# Nanobody mutations against a carrier domain-containing protein

The target was a carrier domain-containing protein from Betaproteobacteria.

Target sequence: MKNLAKQIIDEAIDEINADQDASGQIDKSSDTPLLSASSNVDSLALVRLLIAVERLVEEKTGKSVVVVDESAFESEQSPFTTVGALERHIETLLA

Starting nanobody, numbered sequentially along the chain: QVQLQESGGGLVQAGGSLRLSCAASGNPHALNVMGWYRQAPGKEREFVAAIIWGDRTFYADSVKGRFTISRDNAKNTVYLQMNSLKPEDTAVYYCASRFRLYWGQGTQVTVSS

Modelled complex:
Amino acid sequence: MKNLAKQIIDEAIDEINADQDASGQIDKSSDTPLLSASSNVDSLALVRLLIAVERLVEEKTGKSVVVVDESAFESEQSPFTTVGALERHIETLLA
Amino acid sequence: QVQLQESGGGLVQAGGSLRLSCAASGNPHALNVMGWYRQAPGKEREFVAAIIWGDRTFYADSVKGRFTISRDNAKNTVYLQMNSLKPEDTAVYYCASRFRLYWGQGTQVTVSS
């Protein structure tokens, strides 16, 4: 059984993928790059994904979290580098 | 791949105003995550302001109320309106896209007393 953070991220990916053509499809694997220059995920898709995760957390748990905040711009170490990094970040926010 | 070009820097007296521009090219979605950073001599580059898709904006505490970030999608340009400038605002100002992934070359802002 997938943990709640992974379930939320997979659903968010499904929402984004519904609006993407074949070249922009986001793979759900933990190693899938999101932020890096080599990623097939453009900046709009990335931000839409992060905002969808905020919404889905609230829908499923009633807990309001902020995934995109000032620290996302201040830190050299981004939690958005891969699907797996994002999963670990969301787990921290849900704890 | 995205290319970013800042403009609008210069010398201004304390209390004055400047408007910086950052023109983006090479990626039609470049403006969906845009930010301004600055670096004073001998210091690390620090966050100033950002704007993302849906017009959510972010500001460093040191500039809140004085600086305003905005975007003109038709011109593929992000602006930083800087009011009530202080000598402490003296720095090279950089725009960045995709959080901190792509950078412009910078424009110098010098605020004299």

All structures and outcomes below were computed predictions, with no binding measurements behind them.

## Step 1: tryptophan 53 to tyrosine, arginine 100 to proline

In the nanobody's CDR2 loop, Trp53 lay against target Leu44, Val47, Arg48 and Ile51. In CDR3, Arg100 hydrogen-bonded to the backbone of target Phe73 and Glu74 and touched Glu76.

The variant scored below the parent sequence. Tyr53 kept only target Leu44 and Arg48, Pro100 made no lasting contact, and binder Arg98 let go of target Leu34 and Leu35. Both the smaller ring and proline's inability to donate hydrogen bonds may have contributed.

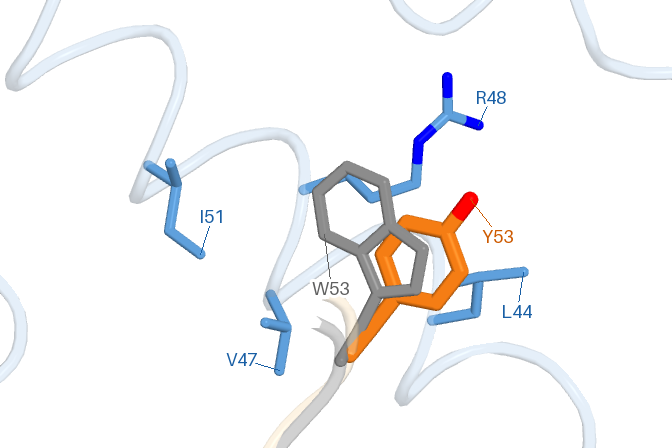
Tryptophan 53 to tyrosine near target Leu44, Val47, Arg48 and Ile51, with the old side chain gray, the new orange and the target blue. In every panel, a dashed line is a polar contact in that particular model; a bond that most other predictions lack is treated as absent in the text.

## Step 2: valine 33 to leucine, arginine 100 to serine

Val33 in CDR1 touched target Val47 and Phe73, while Arg100 bonded to the target backbone. This pair ranked far lower than the parent sequence, and the complex could not be modelled reliably. Leucine may have crowded the interface, and serine was probably too short to replace arginine's bonds.

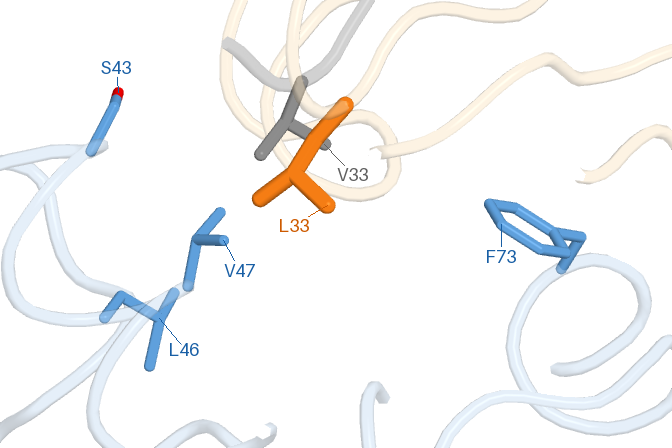
Valine 33 to leucine near target Val47 and Phe73.

## Step 3: phenylalanine 99 to glutamine, arginine 100 to tyrosine

Phe99, next to Arg100 in CDR3, sat among target Leu35, Ala72, Phe73 and Phe80. Replacing both left the design far behind in the prediction, with no dependable placement. Polar glutamine plausibly suited this hydrophobic patch poorly, although its effect was inseparable from the loss of arginine.

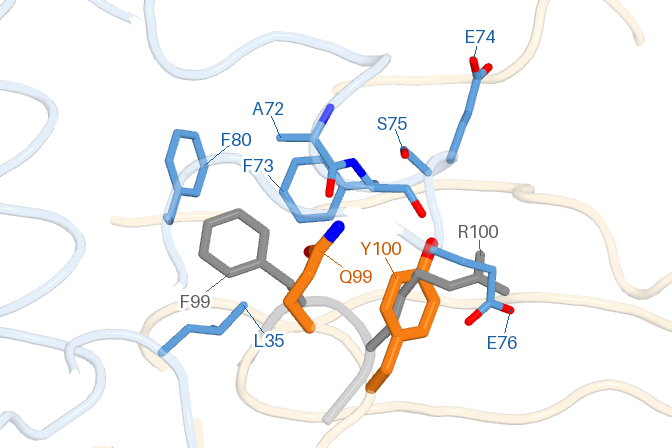
Phenylalanine 99 to glutamine and arginine 100 to tyrosine, overlaid on the parent's pose near target Leu35, Phe73 and Phe80.

## Step 4: isoleucine 52 to valine, tyrosine 59 to isoleucine, leucine 101 to tyrosine

In CDR2, Ile52 contacted target Val47, Val68 and Phe73, and Tyr59 grazed target Glu70. Leu101 in CDR3 rested on target Ser36 and Ala37.

The variant was far inferior by the score. Its position on the target was uncertain, so contacts offered no explanation, though shortening Ile52 could have left a hydrophobic gap.

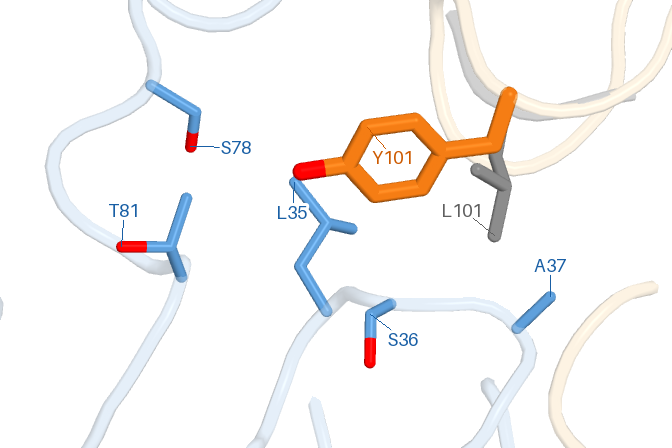
Leucine 101 to tyrosine, overlaid on the parent's pose near target Ser36 and Ala37.

## Step 5: phenylalanine 58 to leucine, arginine 100 to glutamine

Phe58 in CDR2 covered target Val68, Asp69 and Phe73, and Arg100 bonded to the backbone of that same Phe73. The result scored far below the parent sequence and yielded no trustworthy complex. Losing a flat ring, a positive charge near acidic target residues, or both could have been responsible.

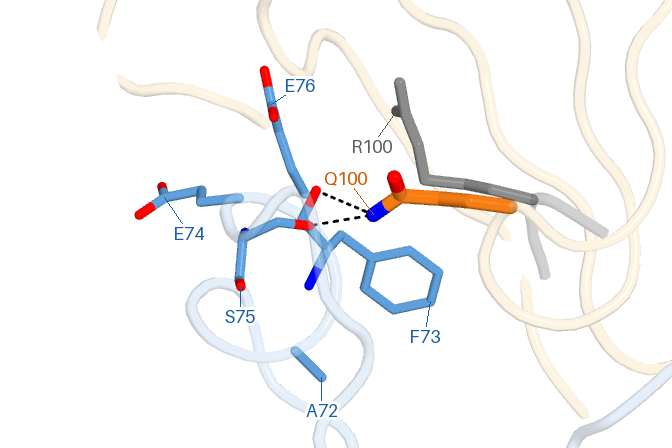
Arginine 100 to glutamine near target Phe73, Glu74 and Glu76.

## Step 6: arginine 56 to phenylalanine, arginine 100 to histidine

Arg56 in CDR2 formed a salt bridge with target Glu54, while Arg100 lay against target Glu76. The design ranked far lower, and its binding geometry was unresolved. Both mutations put largely uncharged rings beside glutamates, which probably reduced electrostatic complementarity.

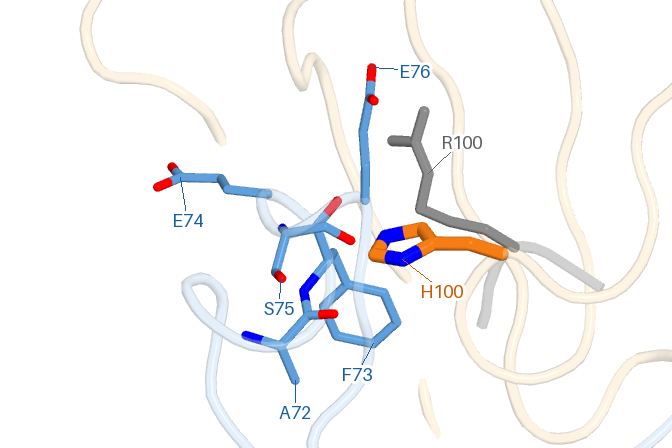
Arginine 100 to histidine near target Phe73, Glu74 and Glu76.

## Step 7: phenylalanine 99 to tryptophan, leucine 101 to tyrosine, tyrosine 102 to leucine

Within CDR3, Phe99 occupied the patch around target Phe73, Leu101 met target Ser36 and Ala37, and Tyr102 brushed that alanine. The variant came out far behind, without a reliable docked structure. Two enlarged side chains may have been more than the loop could accommodate.

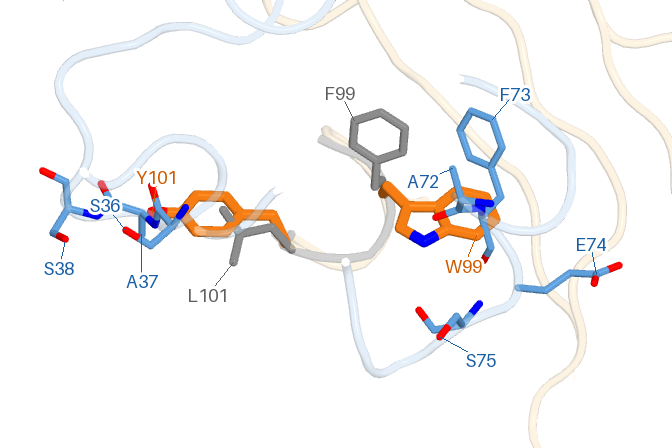
Phenylalanine 99 to tryptophan and leucine 101 to tyrosine, overlaid on the parent's pose near target Ser36, Ala37 and Phe73.

## Step 8: asparagine 27 to aspartate, asparagine 32 to aspartate

In CDR1, Asn27 had no persistent target contact and Asn32 touched target Leu44. The variant scored above the parent sequence and replaced it.

Asp27 still had no partner, while Asp32 touched target Ser43 as well as Leu44. Aspartate adds negative charge with little change in shape, and this small contact gain did not clearly explain the improvement.

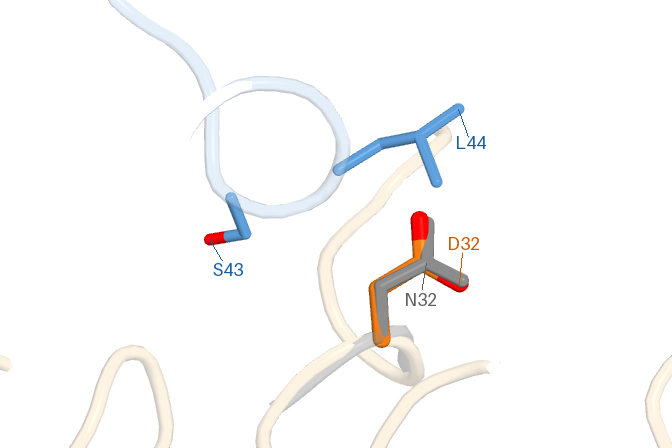
Asparagine 32 to aspartate near target Ser43 and Leu44.

## Step 9: isoleucine 52, phenylalanine 58 and arginine 100 to leucine

In the new parent sequence, Ile52 touched target Val47 and Val68, Phe58 spanned target Val68 through Glu70 and Phe73, and Arg100 bonded to the target Phe73 backbone.

By the score, the variant was far inferior. Leu52 exchanged target Val47 for Phe73, Leu58 kept only target Asp69 and Phe73, and Leu100 disengaged, as did binder Asp32. Leucine's side chain cannot hydrogen-bond and covers less surface than phenylalanine, and both deficits probably mattered.

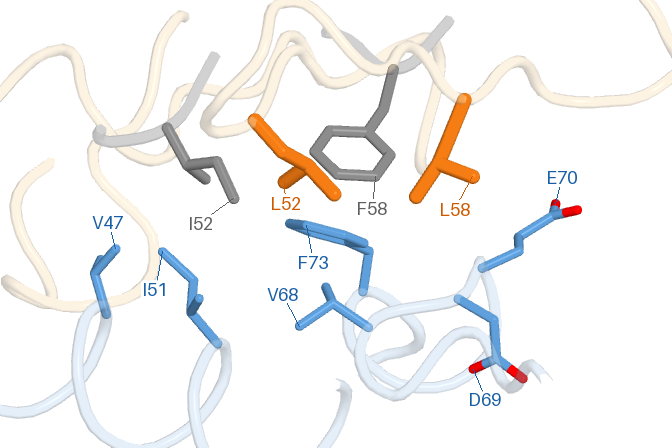
Phenylalanine 58 and isoleucine 52 to leucine near target Val47, Val68, Asp69 and Phe73.

## Step 10: phenylalanine 99 to tryptophan, leucine 101 to asparagine

Phe99 nestled among target Leu35, Val68, Ala72, Phe73 and Phe80, and Leu101 lay on target Ser36 and Ala37. The pair ranked far lower than the parent sequence.

Trp99 reached target Ser43, Leu46, Val47 and Leu50 but left Val68 and Phe80, while Asn101 lost steady contact. The larger ring apparently sat differently, and its wider reach did not offset the losses.

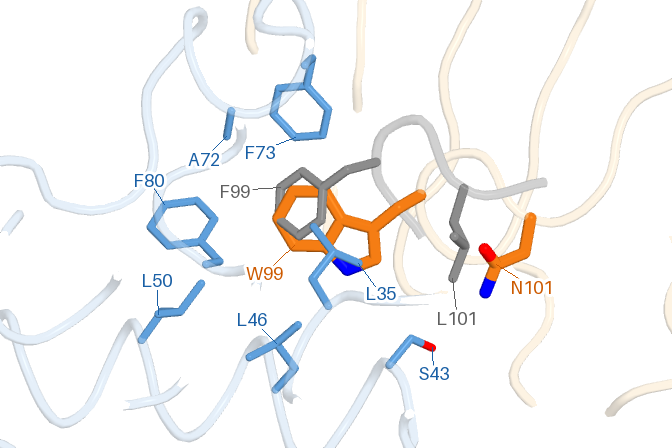
Phenylalanine 99 to tryptophan and leucine 101 to asparagine near target Leu35, Leu46, Phe73 and Phe80.

## Step 11: phenylalanine 58 to aspartate, arginine 98 to histidine, tyrosine 102 to alanine

Phe58 bordered target Asp69 and Glu70, and Tyr102 skimmed target Ala37. Arg98 in CDR3 hydrogen-bonded to the backbone of target Leu34 and Val41 and touched Leu35 and Asp42.

The design scored far below the parent sequence and could not be placed with confidence. Repulsion between Asp58 and the acidic target loop was one plausible cause.

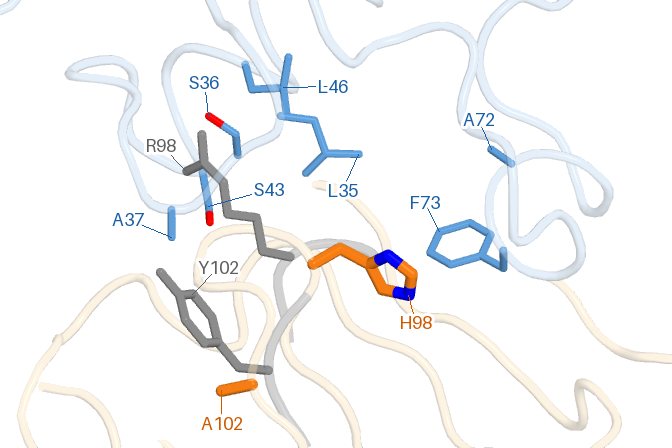
Arginine 98 to histidine and tyrosine 102 to alanine, overlaid on the parent's pose near target Leu35, Ala37 and Ser43.

## Step 12: histidine 29 to tyrosine, phenylalanine 58 to histidine, arginine 98 to methionine

His29 in CDR1 touched target Asp42 and Leu44, Phe58 covered target Val68 through Glu70 and Phe73, and Arg98 bonded to the target backbone. This combination came out ahead and became the parent sequence.

Tyr29 met target Ser43 and Leu44, His58 kept target Asp69 and Phe73, and Met98 settled against target Ser43 and Leu46. Binder Asp27 gained a hydrogen bond to target Ser43, and Ile52 and Trp53 reached target Phe73 and Leu50 respectively, although binder Asp32 and Val33 lost contacts. Nonpolar packing along the helix may have outweighed arginine's bonds, but no single mutation could be credited.

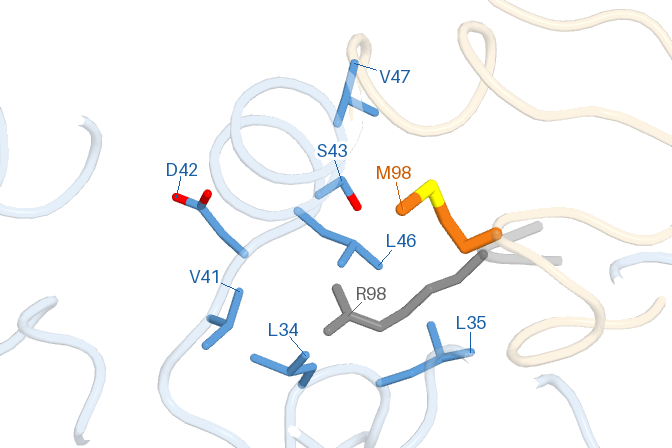
Arginine 98 to methionine near target Leu34, Val41, Ser43 and Leu46.

## Step 13: aspartate 27 to glutamine, alanine 50 to tryptophan

Asp27 hydrogen-bonded to target Ser43, and Ala50 in CDR2 sat against target Phe73. The variant ranked far lower, with no credible arrangement of the complex. Tryptophan probably took up room needed by the target's ring, and glutamine may have disturbed the serine bond.

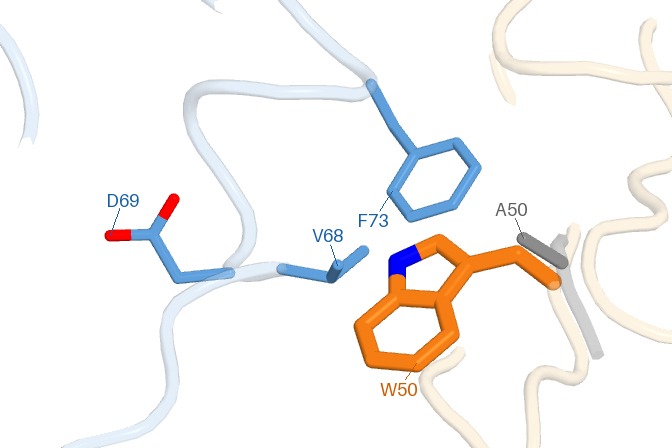
Alanine 50 to tryptophan near target Val68, Asp69 and Phe73.

## Step 14: histidine 58 to phenylalanine, methionine 98 to leucine

His58 contacted target Asp69 and Phe73, and Met98 contacted target Ser43 and Leu46. The result was far inferior by the score.

Phe58 regained target Val68 and Glu70, but Leu98 missed target Leu46, and Tyr29 lost target Ser43. Because Phe58 had served in earlier parent sequences, the shorter, branched leucine seemed the likelier cause, though it was not tested alone.

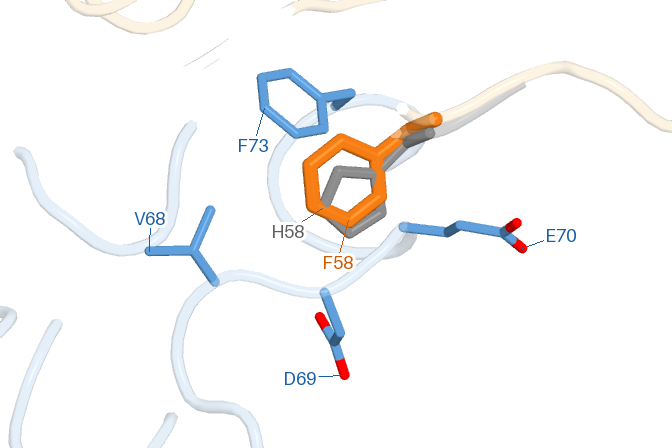
Histidine 58 to phenylalanine near target Val68, Asp69, Glu70 and Phe73.

## Step 15: alanine 30 to valine, aspartate 32 to phenylalanine

In CDR1, Ala30 and Asp32 made only glancing contact with target Ser43 and Val47, respectively. The variant ranked higher than the parent sequence, and both mutations were carried forward.

Val30 remained peripheral, whereas Phe32 packed against target Val47. Exchanging a carboxylate for a nonpolar ring beside valine was the likely benefit, although Val30 may have contributed.

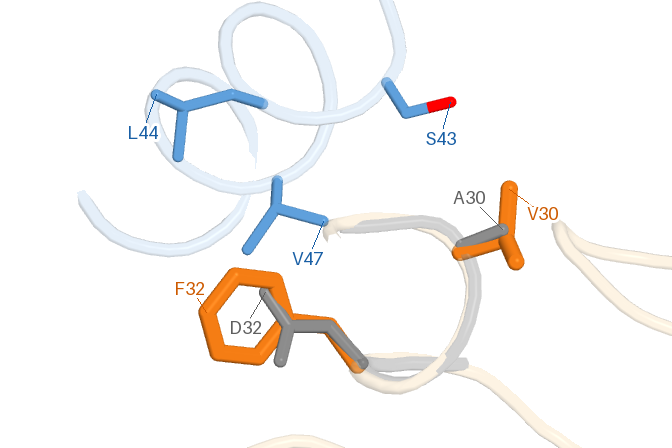
Aspartate 32 to phenylalanine and alanine 30 to valine near target Ser43, Leu44 and Val47.

## Step 16: valine 30 to isoleucine, arginine 56 to glycine

Val30 lightly touched target Ser43, and Arg56 paired with target Glu54. The design scored below the parent sequence.

Neither new residue held a contact. Binder Tyr29, Ile52 and Met98 lost some packing, while binder Phe32 and Val33 gained some. The missing salt bridge and glycine's flexibility may have loosened the modelled interface.

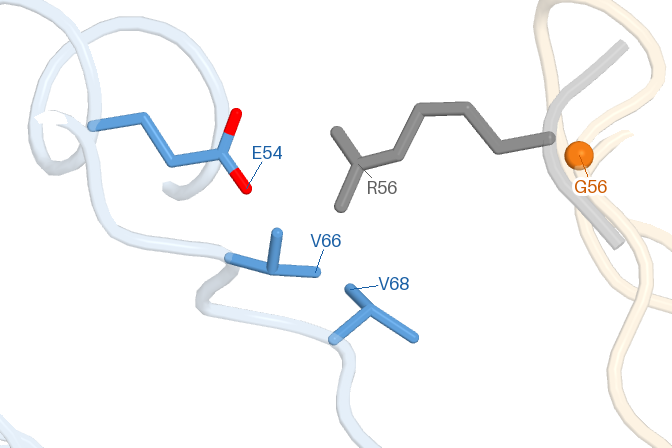
Arginine 56 to glycine near target Glu54, Val66 and Val68.

## Step 17: tryptophan 53 to phenylalanine, histidine 58 to methionine

Trp53 lay on target Val47, Leu50, Ile51 and Val68. His58 touched target Asp69 and Phe73 and by now hydrogen-bonded to the target Val68 backbone.

The variant came out behind in the prediction. Phe53 kept the same partners, while Met58 added target Glu70 but lacked the hydrogen bond. That loss, or the smaller ring at position 53, could have explained the decline.

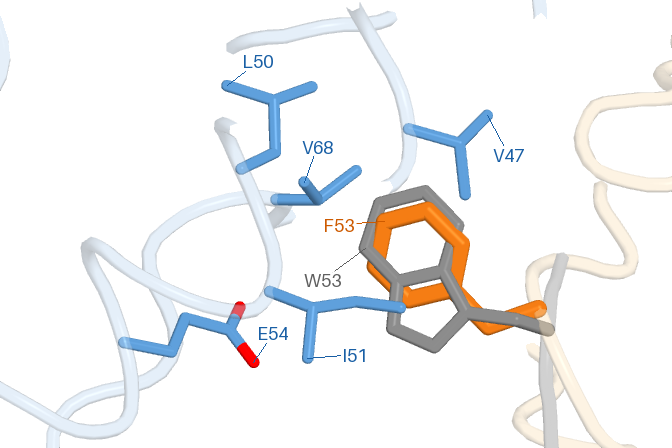
Tryptophan 53 to phenylalanine near target Val47, Leu50, Ile51 and Val68.

## Step 18: isoleucine 52 to leucine, histidine 58 to phenylalanine, phenylalanine 99 to aspartate

Ile52 and His58 both engaged target Val68 and Phe73, and Phe99 was surrounded by target Leu50, Val68, Ala72, Phe73 and Phe80. The variant scored far below the parent sequence and gave no dependable structure. Burying aspartate among nonpolar residues was probably costly, though the other mutations may have added to the damage.

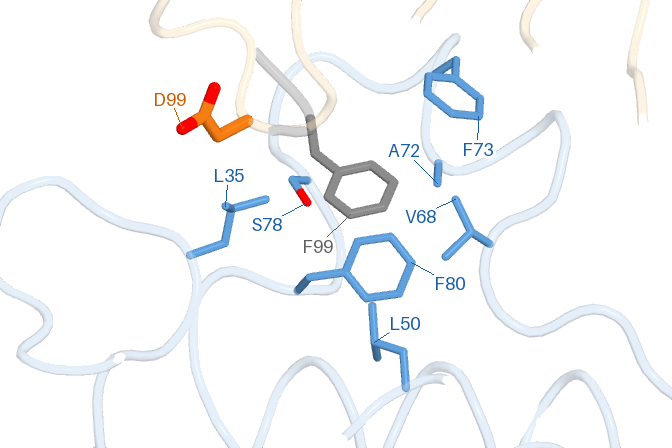
Phenylalanine 99 to aspartate near target Leu50, Val68, Phe73 and Phe80.

## The final design and what the predictions favored

The best design came from step 15 and ranked far higher than the starting nanobody, with a confidently predicted interface. It carried asparagine 27 to aspartate, histidine 29 to tyrosine, alanine 30 to valine, asparagine 32 to phenylalanine, phenylalanine 58 to histidine and arginine 98 to methionine.

Final sequence: QVQLQESGGGLVQAGGSLRLSCAASGDPYVLFVMGWYRQAPGKEREFVAAIIWGDRTHYADSVKGRFTISRDNAKNTVYLQMNSLKPEDTAVYYCASMFRLYWGQGTQVTVSS

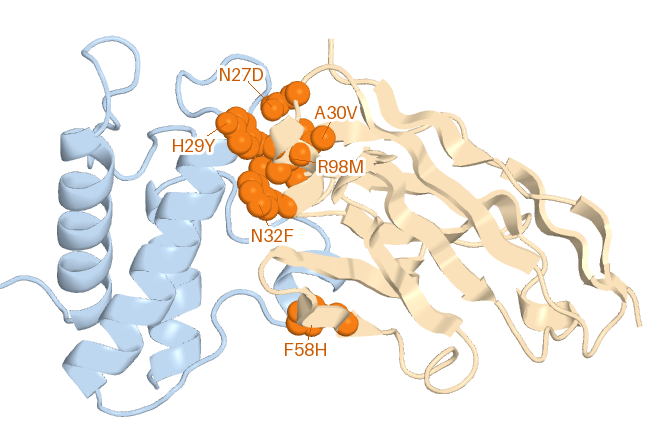
The final complex, with the target pale blue, the binder pale orange and side chains differing from the start as orange spheres.

The predictions favored a binder that enclosed target Phe73 with mostly nonpolar side chains: Phe99, Ile52, a small Ala50 and framework Phe47. Along the target helix from Ser43 to Ile51, they favored aromatic rings at binder positions 29, 32 and 53 and a flexible methionine at 98. Binder Leu101 covered the target loop at Leu35 and Ser36.

Polar groups surrounded this core. Binder Asp27 bonded to target Ser43, Arg56 paired with target Glu54, and binder His58, Arg100 and framework Tyr37 hydrogen-bonded to the target backbone.

The predictions disfavored designs with polar or larger residues at binder position 99, bulk at 50, an acid at 58, smaller rings at 53, or any tested replacement of Arg56, Arg100 or Leu101. Since every step combined mutations, these preferences for individual positions remained inferences.